# Reshaping a nanobody against a bacterial helical surface

Our target is a bacterial CXXX repeat peptide modification system protein: MRNQEDWKACRTCKKHGKKELVGQVTPEERDEIRFLYERKNGLLELSLTLNKLPEQELENSGLYHKLVHDISDISARFQRWWDEKSQTYRWKNVDGGSWEIDFDSCNIFLRQ

Our starting binder is this nanobody: EVQLVESGGGLVQAGGSLRLSCVASGIIFSKSVLAWYRQPPGNERDWVATILGSATEYADSVKGRFTVSRDNAKNTLYLQMNSLEPEDTATYYCWDLNRDIWGQGTLVTVSS

Predicted structure:
């Protein structure tokens, strides 16, 4: 099992720290994780929009339940992709570091 | 600094109960999508439960036994675990999906 830094999301990592090229994935693998990433972020943005509505309306409509279900599914698949690929490719890892992907190049970076 | 800290883990006999807590500092939980994940020894991290507002979703393996909840006044996420089985043995993590922040985990060991 990878240490727990290998499944941290990369959005906040891109603000700070040094990054080092540690590997690459195939374009097909990149497309898989790009879809998961974009879907996850879209659902999270929707959650922020829905949080502006009265909770009673959201509960009565079932929108929160569907959203929570979809977020749960996509987020679990997102974390599993990172776990599986890091085991397959065995990218360099350090305590406190995290991996991120550049969708254009398919490169994997380690950010510390 | 923003941190999530889990507590409440320990050793418990099968059939027993535990309540886990995740306390946030430096942020307000109340509008976040929050989740519990667990990592069994030597295995991948698995989704357990998600909460947004009053809406909850659970992995099939824990439905009816685990309850996720939050106390916004205490800025705390809870996981009530009942009817524990040896297969529930894992390190349990909380995740704020909106901020992409994980706690460091709390170990639960369920003995036969």
């Amino acid at each position: 099992m990878r240490n727990q830094e290998d499944w941290k999301a990369c959005r906040t990592c891109k603000k700070h720290g040094k990054k080092e090229l540690v590997g690459q994935v195939t374009p097909e693998e990149r497309d898989e994780i790009r879809f998961l990433y974009e879907r996850k972020n879209g659902l999270l943005e929707l959650s922020l929009t829905l949080n502006k509505l009265p909770e009673q309306e959201l509960e009565n409509s079932g929108l929160y339940h569907k959203l929570v279900h979809d977020i749960s599914d996509i987020s679990a698949r997102f974390q599993r992709w990172w776990d599986e690929k890091s085991q397959t490719y065995r990218w360099k890892n350090v305590d406190g570091g995290s991996w991120e992907i550049d969708f254009d190049s398919c490169n994997i970076f380690l950010r510390q | 600094e923003v941190q999530l800290v889990e507590s409440g883990g320990g050793l418990v006999q099968a059939g027993g109960s535990l309540r886990l807590s995740c306390v946030a500092s430096g942020i307000i939980f109340s509008k976040s999508v929050l989740a519990w994940y667990r990592q069994p020894p030597g295995n991948e991290r698995d989704w357990v439960a998600t909460i947004l507002g009053s809406a909850t979703e659970y992995a099939d393996s824990v439905k009816g036994r685990f309850t996720v909840s939050r106390d916004n006044a205490k800025n705390t996420l809870y996981l009530q675990m009942n009817s524990l089985e040896p297969e529930d043995t894992a390190t349990y993590y909380c995740w704020d999906l909106n901020r992409d922040i994980w706690g460091q985990g709390t170990l639960v060991t369920v003995s036969s």

We number residues sequentially along each chain, without an antibody scheme. All structures and effects on binding here are computed estimates, untested by experiment.

The site is mostly helical. The binder's CDR2 lies against target Y64, H65, V68 and H69, while its V33 and L97 meet target L44. Framework residues reach target S72, A76, Q79 and R80. We make each candidate from the best design so far, which we call the template, and compare the two.

## T50Q and E57S

The predicted consequence of T50Q and E57S is greatly weakened binding. In the template, both CDR2 residues rest against target V68; T50 also hydrogen-bonds to target S72, and E57 touches target H69. The candidate has no reliable bound structure. Glutamine may be too long for threonine's place, but we cannot separate the changes.

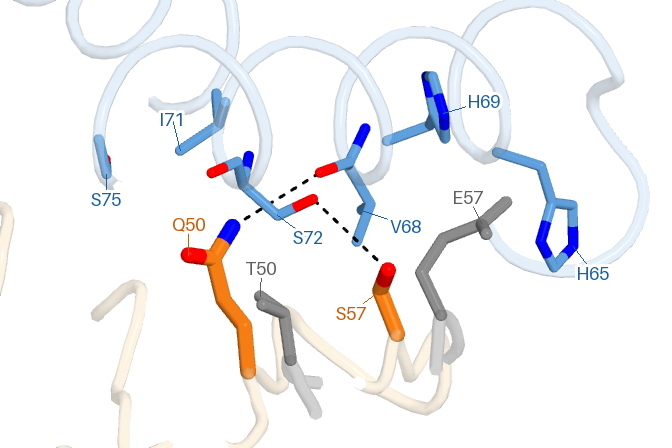
Binder changes T50Q and E57S near target V68, H69 and S72, with old side chains gray, new ones orange and target residues blue. These views use one predicted model apiece and draw its polar contacts as dashes; the discussion ignores those that don't recur across predictions.

## V33Q and E57N

With V33Q and E57N applied, binding is expected to be sharply reduced. V33, in CDR1, sits against target L44 and I71, and E57 against target V68 and H69. Again we get no dependable placement. A larger, polar side chain at 33 may suit those hydrophobic neighbors poorly, though E57N could share the blame.

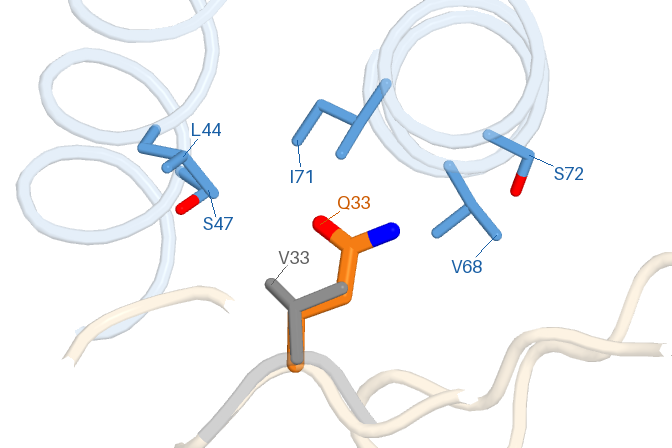
Binder change V33Q with target L44 and I71.

## L52N and N98I

Once L52N and N98I are made, the binder is predicted to grip far more loosely than the template. L52 covers target Y64 and V68, whereas N98, in CDR3, only grazes the target. The new contacts are uncertain, but trading a hydrophobic leucine for a polar amide seems the likelier cost.

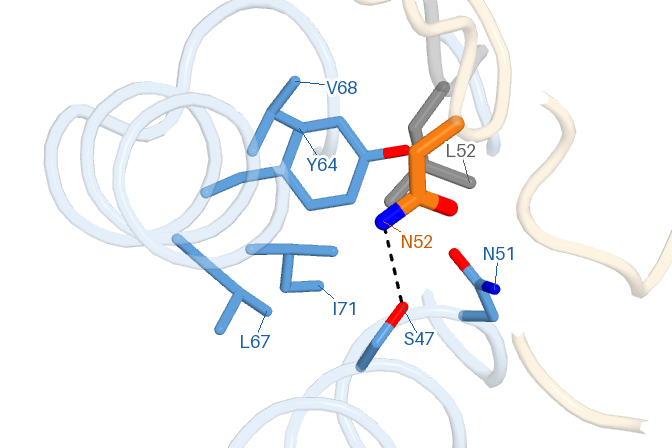
Binder change L52N with target Y64, L67 and V68.

## T50P and N98S

The pair T50P and N98S falls far below the template in predicted binding, with no convincing complex to inspect. Proline lacks the hydroxyl that T50 offers target S72, and it may distort the backbone too. N98 has little contact to lose. We keep the starting design.

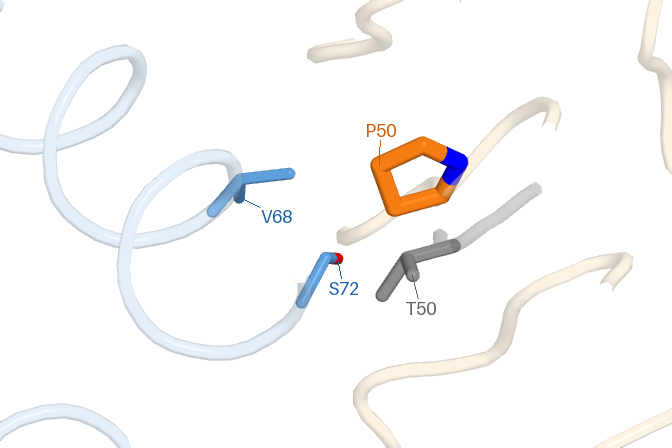
Binder change T50P with target V68 and S72.

## G53N and A55V

The computed consequence of G53N and A55V is strengthened binding. In CDR2, where glycine hardly reaches the target, N53 leans on target E55 and hydrogen-bonds to target Y64. V55 keeps alanine's partners, target Y64, H65 and V68, with more hydrophobic bulk.

Elsewhere, binder E44 and D46 lose their salt bridges to target R80, and binder S54 its backbone hydrogen bond to target E55. Fuller CDR2 packing plausibly outweighs this. Both changes enter the template.

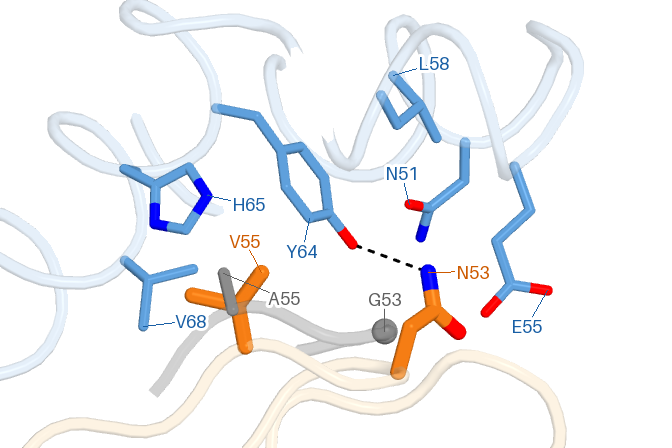
Binder changes G53N and A55V with target E55, Y64, H65 and V68.

## E57A and L97F

With E57A and L97F applied, modelled binding is greatly reduced. Alanine gives up E57's contact with target H69. In CDR3, phenylalanine extends leucine's contact with target L44 to target K40, L43 and I71. But binder V33 leaves target L44, and binder Y37 and W95 leave target Q79. The ring may gain its contacts at its neighbors' expense.

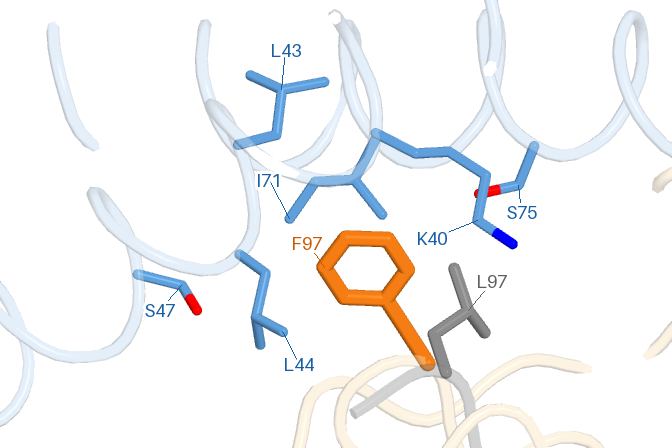
Binder change L97F with target K40, L43, L44 and I71.

## N53K and N98D

Once N53K and N98D are made, we expect a looser grip than the template's. Lysine abandons target E55 and Y64 to lie against target N51 and hydrogen-bond to its backbone. No salt bridge to target E55 appears, despite the opposite charges. D98 stays marginal, so the lost CDR2 contacts may explain the decline.

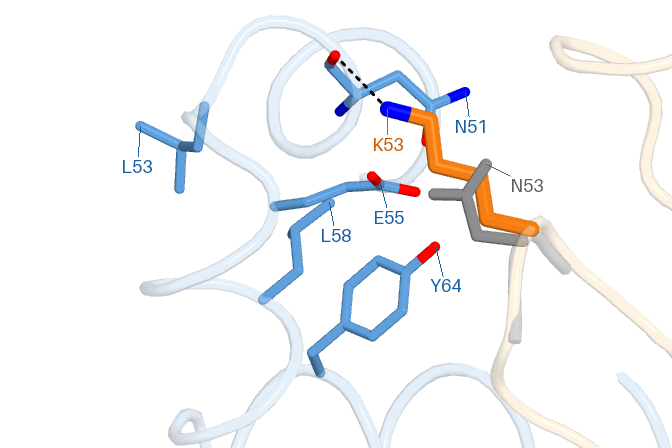
Binder change N53K with target N51, E55 and Y64.

## S54V and L97I

Together, S54V and L97I outperform the template in predicted binding. V54 trades serine's hydrogen bond to target E59 for packing against target E55 and E59; remember that glutamate has a hydrocarbon stem. I97 keeps target L44, adds target S75, and hydrogen-bonds through its backbone to target K40.

The binder also shifts: its W47 and T50 gain contacts with target S72, while its K31, Y37 and E44 lose contacts with target N51, Q79 and D83, respectively. The two beta-branched side chains may seat it better, and we carry both forward.

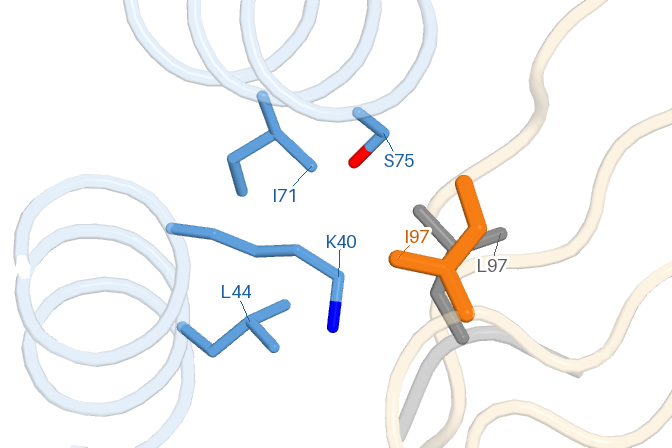
Binder change L97I with target K40, L44 and S75.

## N53D, I97V and N98Q

The predicted result of N53D, I97V and N98Q is much weaker binding. D53 leaves target Y64 and puts a negative charge near target E55. The shorter V97 keeps its backbone bond but loses target L44 and S75. Q98 gains target W7 and L44, while other contacts with target I71 and S72 disappear. Repulsion and thinner packing probably both contribute.

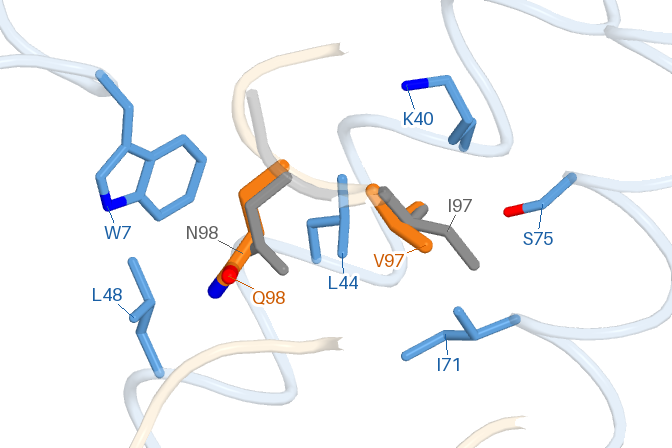
Binder changes I97V and N98Q with target W7, K40, L44 and S75.

## T50K, V55F and W95T

With T50K, V55F and W95T applied, predicted binding drops steeply. In the template, T50 bonds to target S72, V55 fits against target Y64, H65 and V68, and W95, in CDR3, spans target S75, F78 and Q79. No trustworthy complex emerges. Crowding in CDR2 and loss of the broad tryptophan ring are both possible causes.

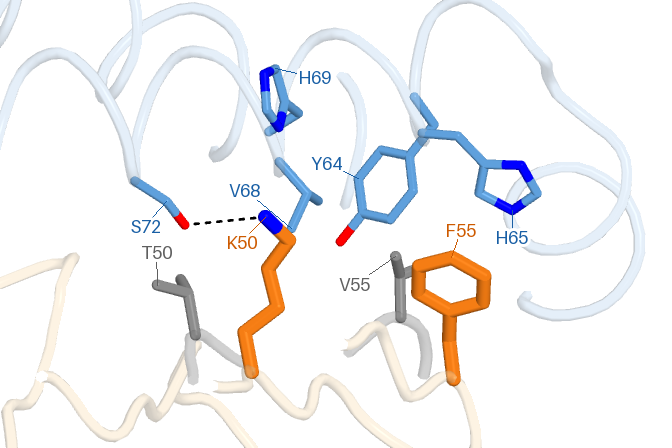
Binder changes V55F and T50K with target Y64, H65, V68 and S72.

## F29S, N53G and E57D

Once F29S, N53G and E57D are made, the modelled grip is about as tight as the template's. Position 29, in CDR1, makes no lasting contact either way. G53 loses target Y64, while D57 keeps the hydrogen bond to target H69 and adds one to target S72. Binder D46 regains target R80, but some contacts with target S72 and K40 go. Gains and losses seem to cancel, and the template stays.

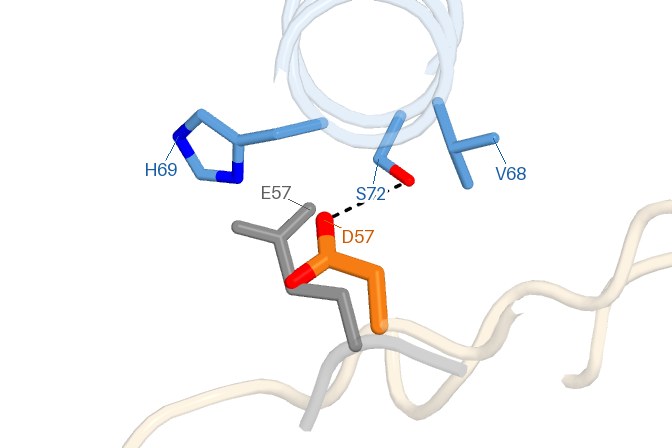
Binder change E57D with target V68, H69 and S72.

## I28L, E57D and N98T

The set I28L, E57D and N98T roughly matches the template in computed binding. Position 28 has no stable contact, and 98 still only brushes target L44. D57 again bonds to target S72 as binder W47 loses its own bond there, which suggests an exchange with little net gain. We adopt none of these.

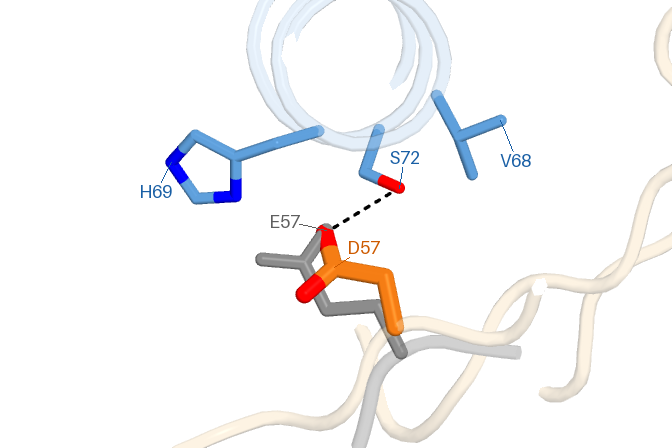
Target V68, H69 and S72 around binder change E57D.

## E57S and D100W

The expected consequence of E57S and D100W is weakened binding. Serine touches target H69 but loses the hydrogen bond. In CDR3, W100 exchanges a salt bridge with target R11 for contacts with target K40, S75, F78 and Q79, including a hydrogen bond to the last. The binder moves, and its I97 loses the bond to target K40. The added surface apparently fails to repay these losses.

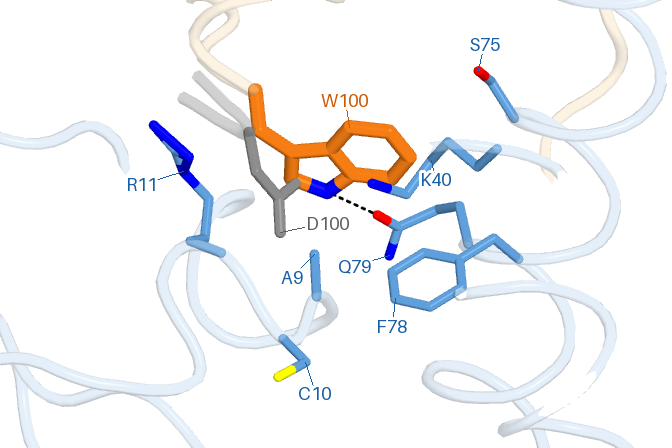
Binder change D100W with target R11, K40, F78 and Q79.

## N53V, E57N and N98T

With N53V, E57N and N98T applied, binding is predicted to be reduced. Position 53 moves from target Y64 to target N51 and E55. N57 bonds to target S72 but lets go of target H69, and T98 remains peripheral. Losing those two ring contacts may be the cost, along with binder I97's packing against target L44.

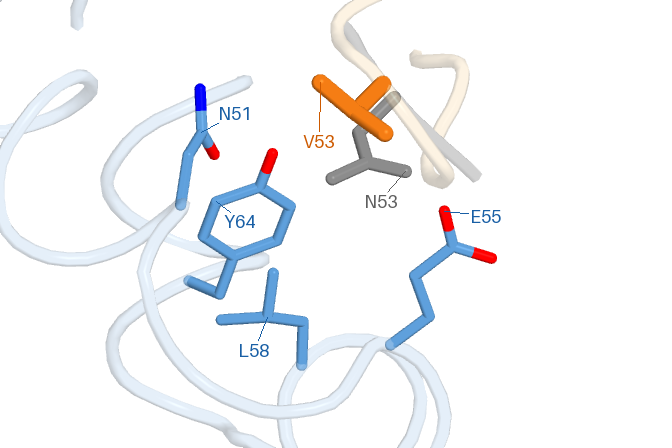
Binder change N53V with target N51, E55 and Y64.

## E57R and N98T

Once E57R and N98T are made, we expect about the same grip as the template's. Arginine reverses the charge, yet still touches and hydrogen-bonds to target H69, and also reaches target V68. T98 only skims target L44. That hydrogen bond may therefore matter more than the sign of the charge. The template is unchanged.

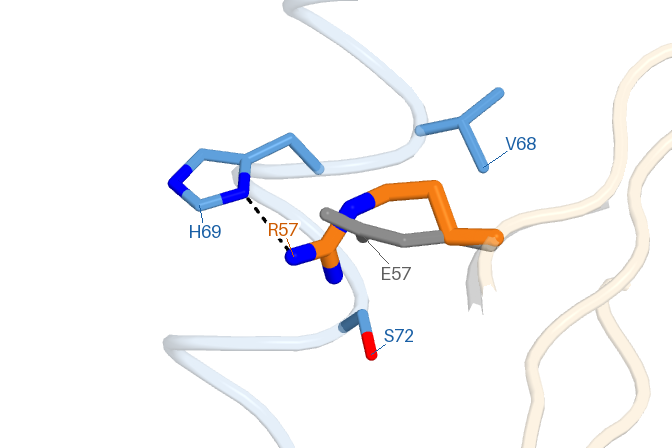
Binder change E57R with target V68, H69 and S72.

## K31D, V33A and E57D

The set K31D, V33A and E57D surpasses the template in predicted binding. In CDR1, position 31 stays at the fringe near target N51, and A33 draws back from target L44 and I71. D57 adds its bond to target S72, while binder W47 and T50 each lose a contact there.

Earlier candidates with E57D come out even, which hints at a role for the CDR1 changes, but the contacts do not explain the gain. All three enter the template.

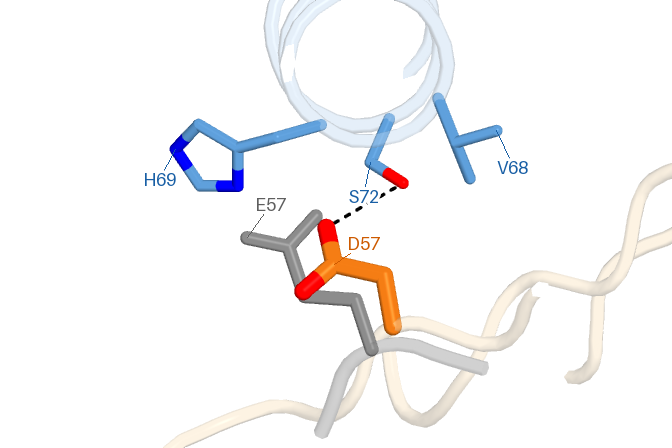
Binder change E57D beside target V68, H69 and S72.

## N98H and D100I

The modelled consequence of N98H and D100I is weaker binding. Histidine keeps the contact that N98 now makes with target L44, and isoleucine settles against target F78, which aspartate scarcely reaches. Binder R45 gains a salt bridge to target D83, and binder W102 a hydrogen bond to target Q79. Binder W95 loses target Q79, which may matter, though the contacts give no clear explanation.

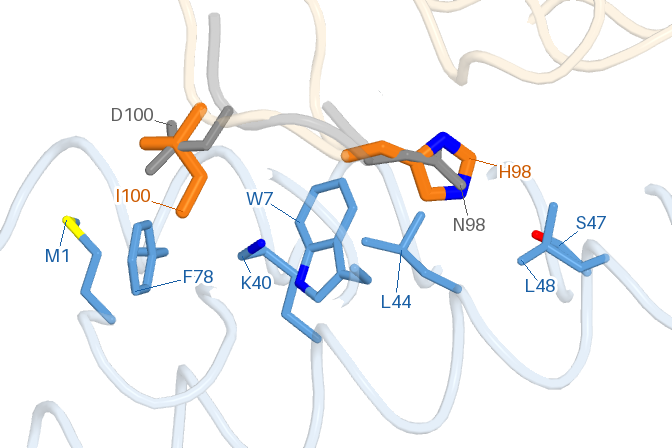
Binder changes D100I and N98H with target L44 and F78.

## What this target wants from a binder

Our best design carries K31D, V33A, G53N, S54V, A55V, E57D and L97I. It is predicted to bind far better than the starting nanobody, with a confidently modelled interface.

Here is its sequence: EVQLVESGGGLVQAGGSLRLSCVASGIIFSDSALAWYRQPPGNERDWVATILNVVTDYADSVKGRFTVSRDNAKNTLYLQMNSLEPEDTATYYCWDINRDIWGQGTLVTVSS

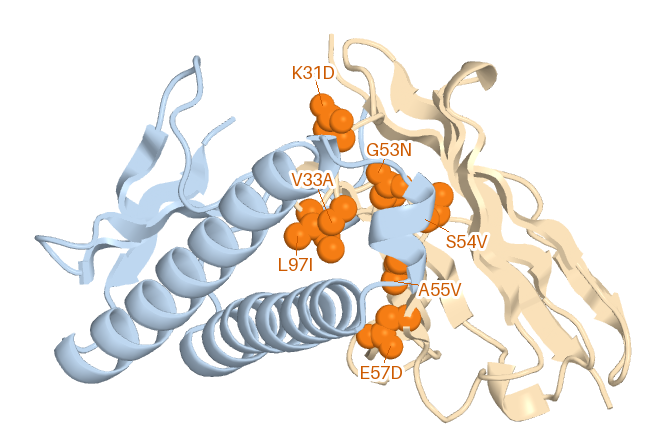
The whole final complex, with the target pale blue, the binder pale orange and side chains that differ from the start as orange spheres.

Because the changes come in groups, our lessons about single positions are inferences. The predictions favor a closely fitted CDR2: moderately sized hydrophobic L52 and V55 against target Y64 and V68, V54 against target E55 and E59, and neutral N53 beside target L58 and Y64. They also favor a small hydroxyl side chain at 50 for target S72, and a residue at 57 that hydrogen-bonds to target H69. Aspartate there reaches both, while glutamate and arginine are tolerated.

In CDR3, they favor the broad W95 ring across target S75, F78 and Q79, and isoleucine at 97 against target L44 and S75. Framework Y37, E44, W47 and W102 complete the interface at target A76, R80, S72 and Q79, respectively.

Candidates fare worse in the predictions when they put long residues or proline at binder position 50, polar amides at 33 or 52, or lysine, aspartate or valine at 53. The same holds for alanine, serine or asparagine at 57, phenylalanine at 55 or 97, smaller side chains at 95 or 97, and bulky hydrophobic residues at 100. On this surface, a new contact seems to be worth having only if the rest of the binder stays well seated.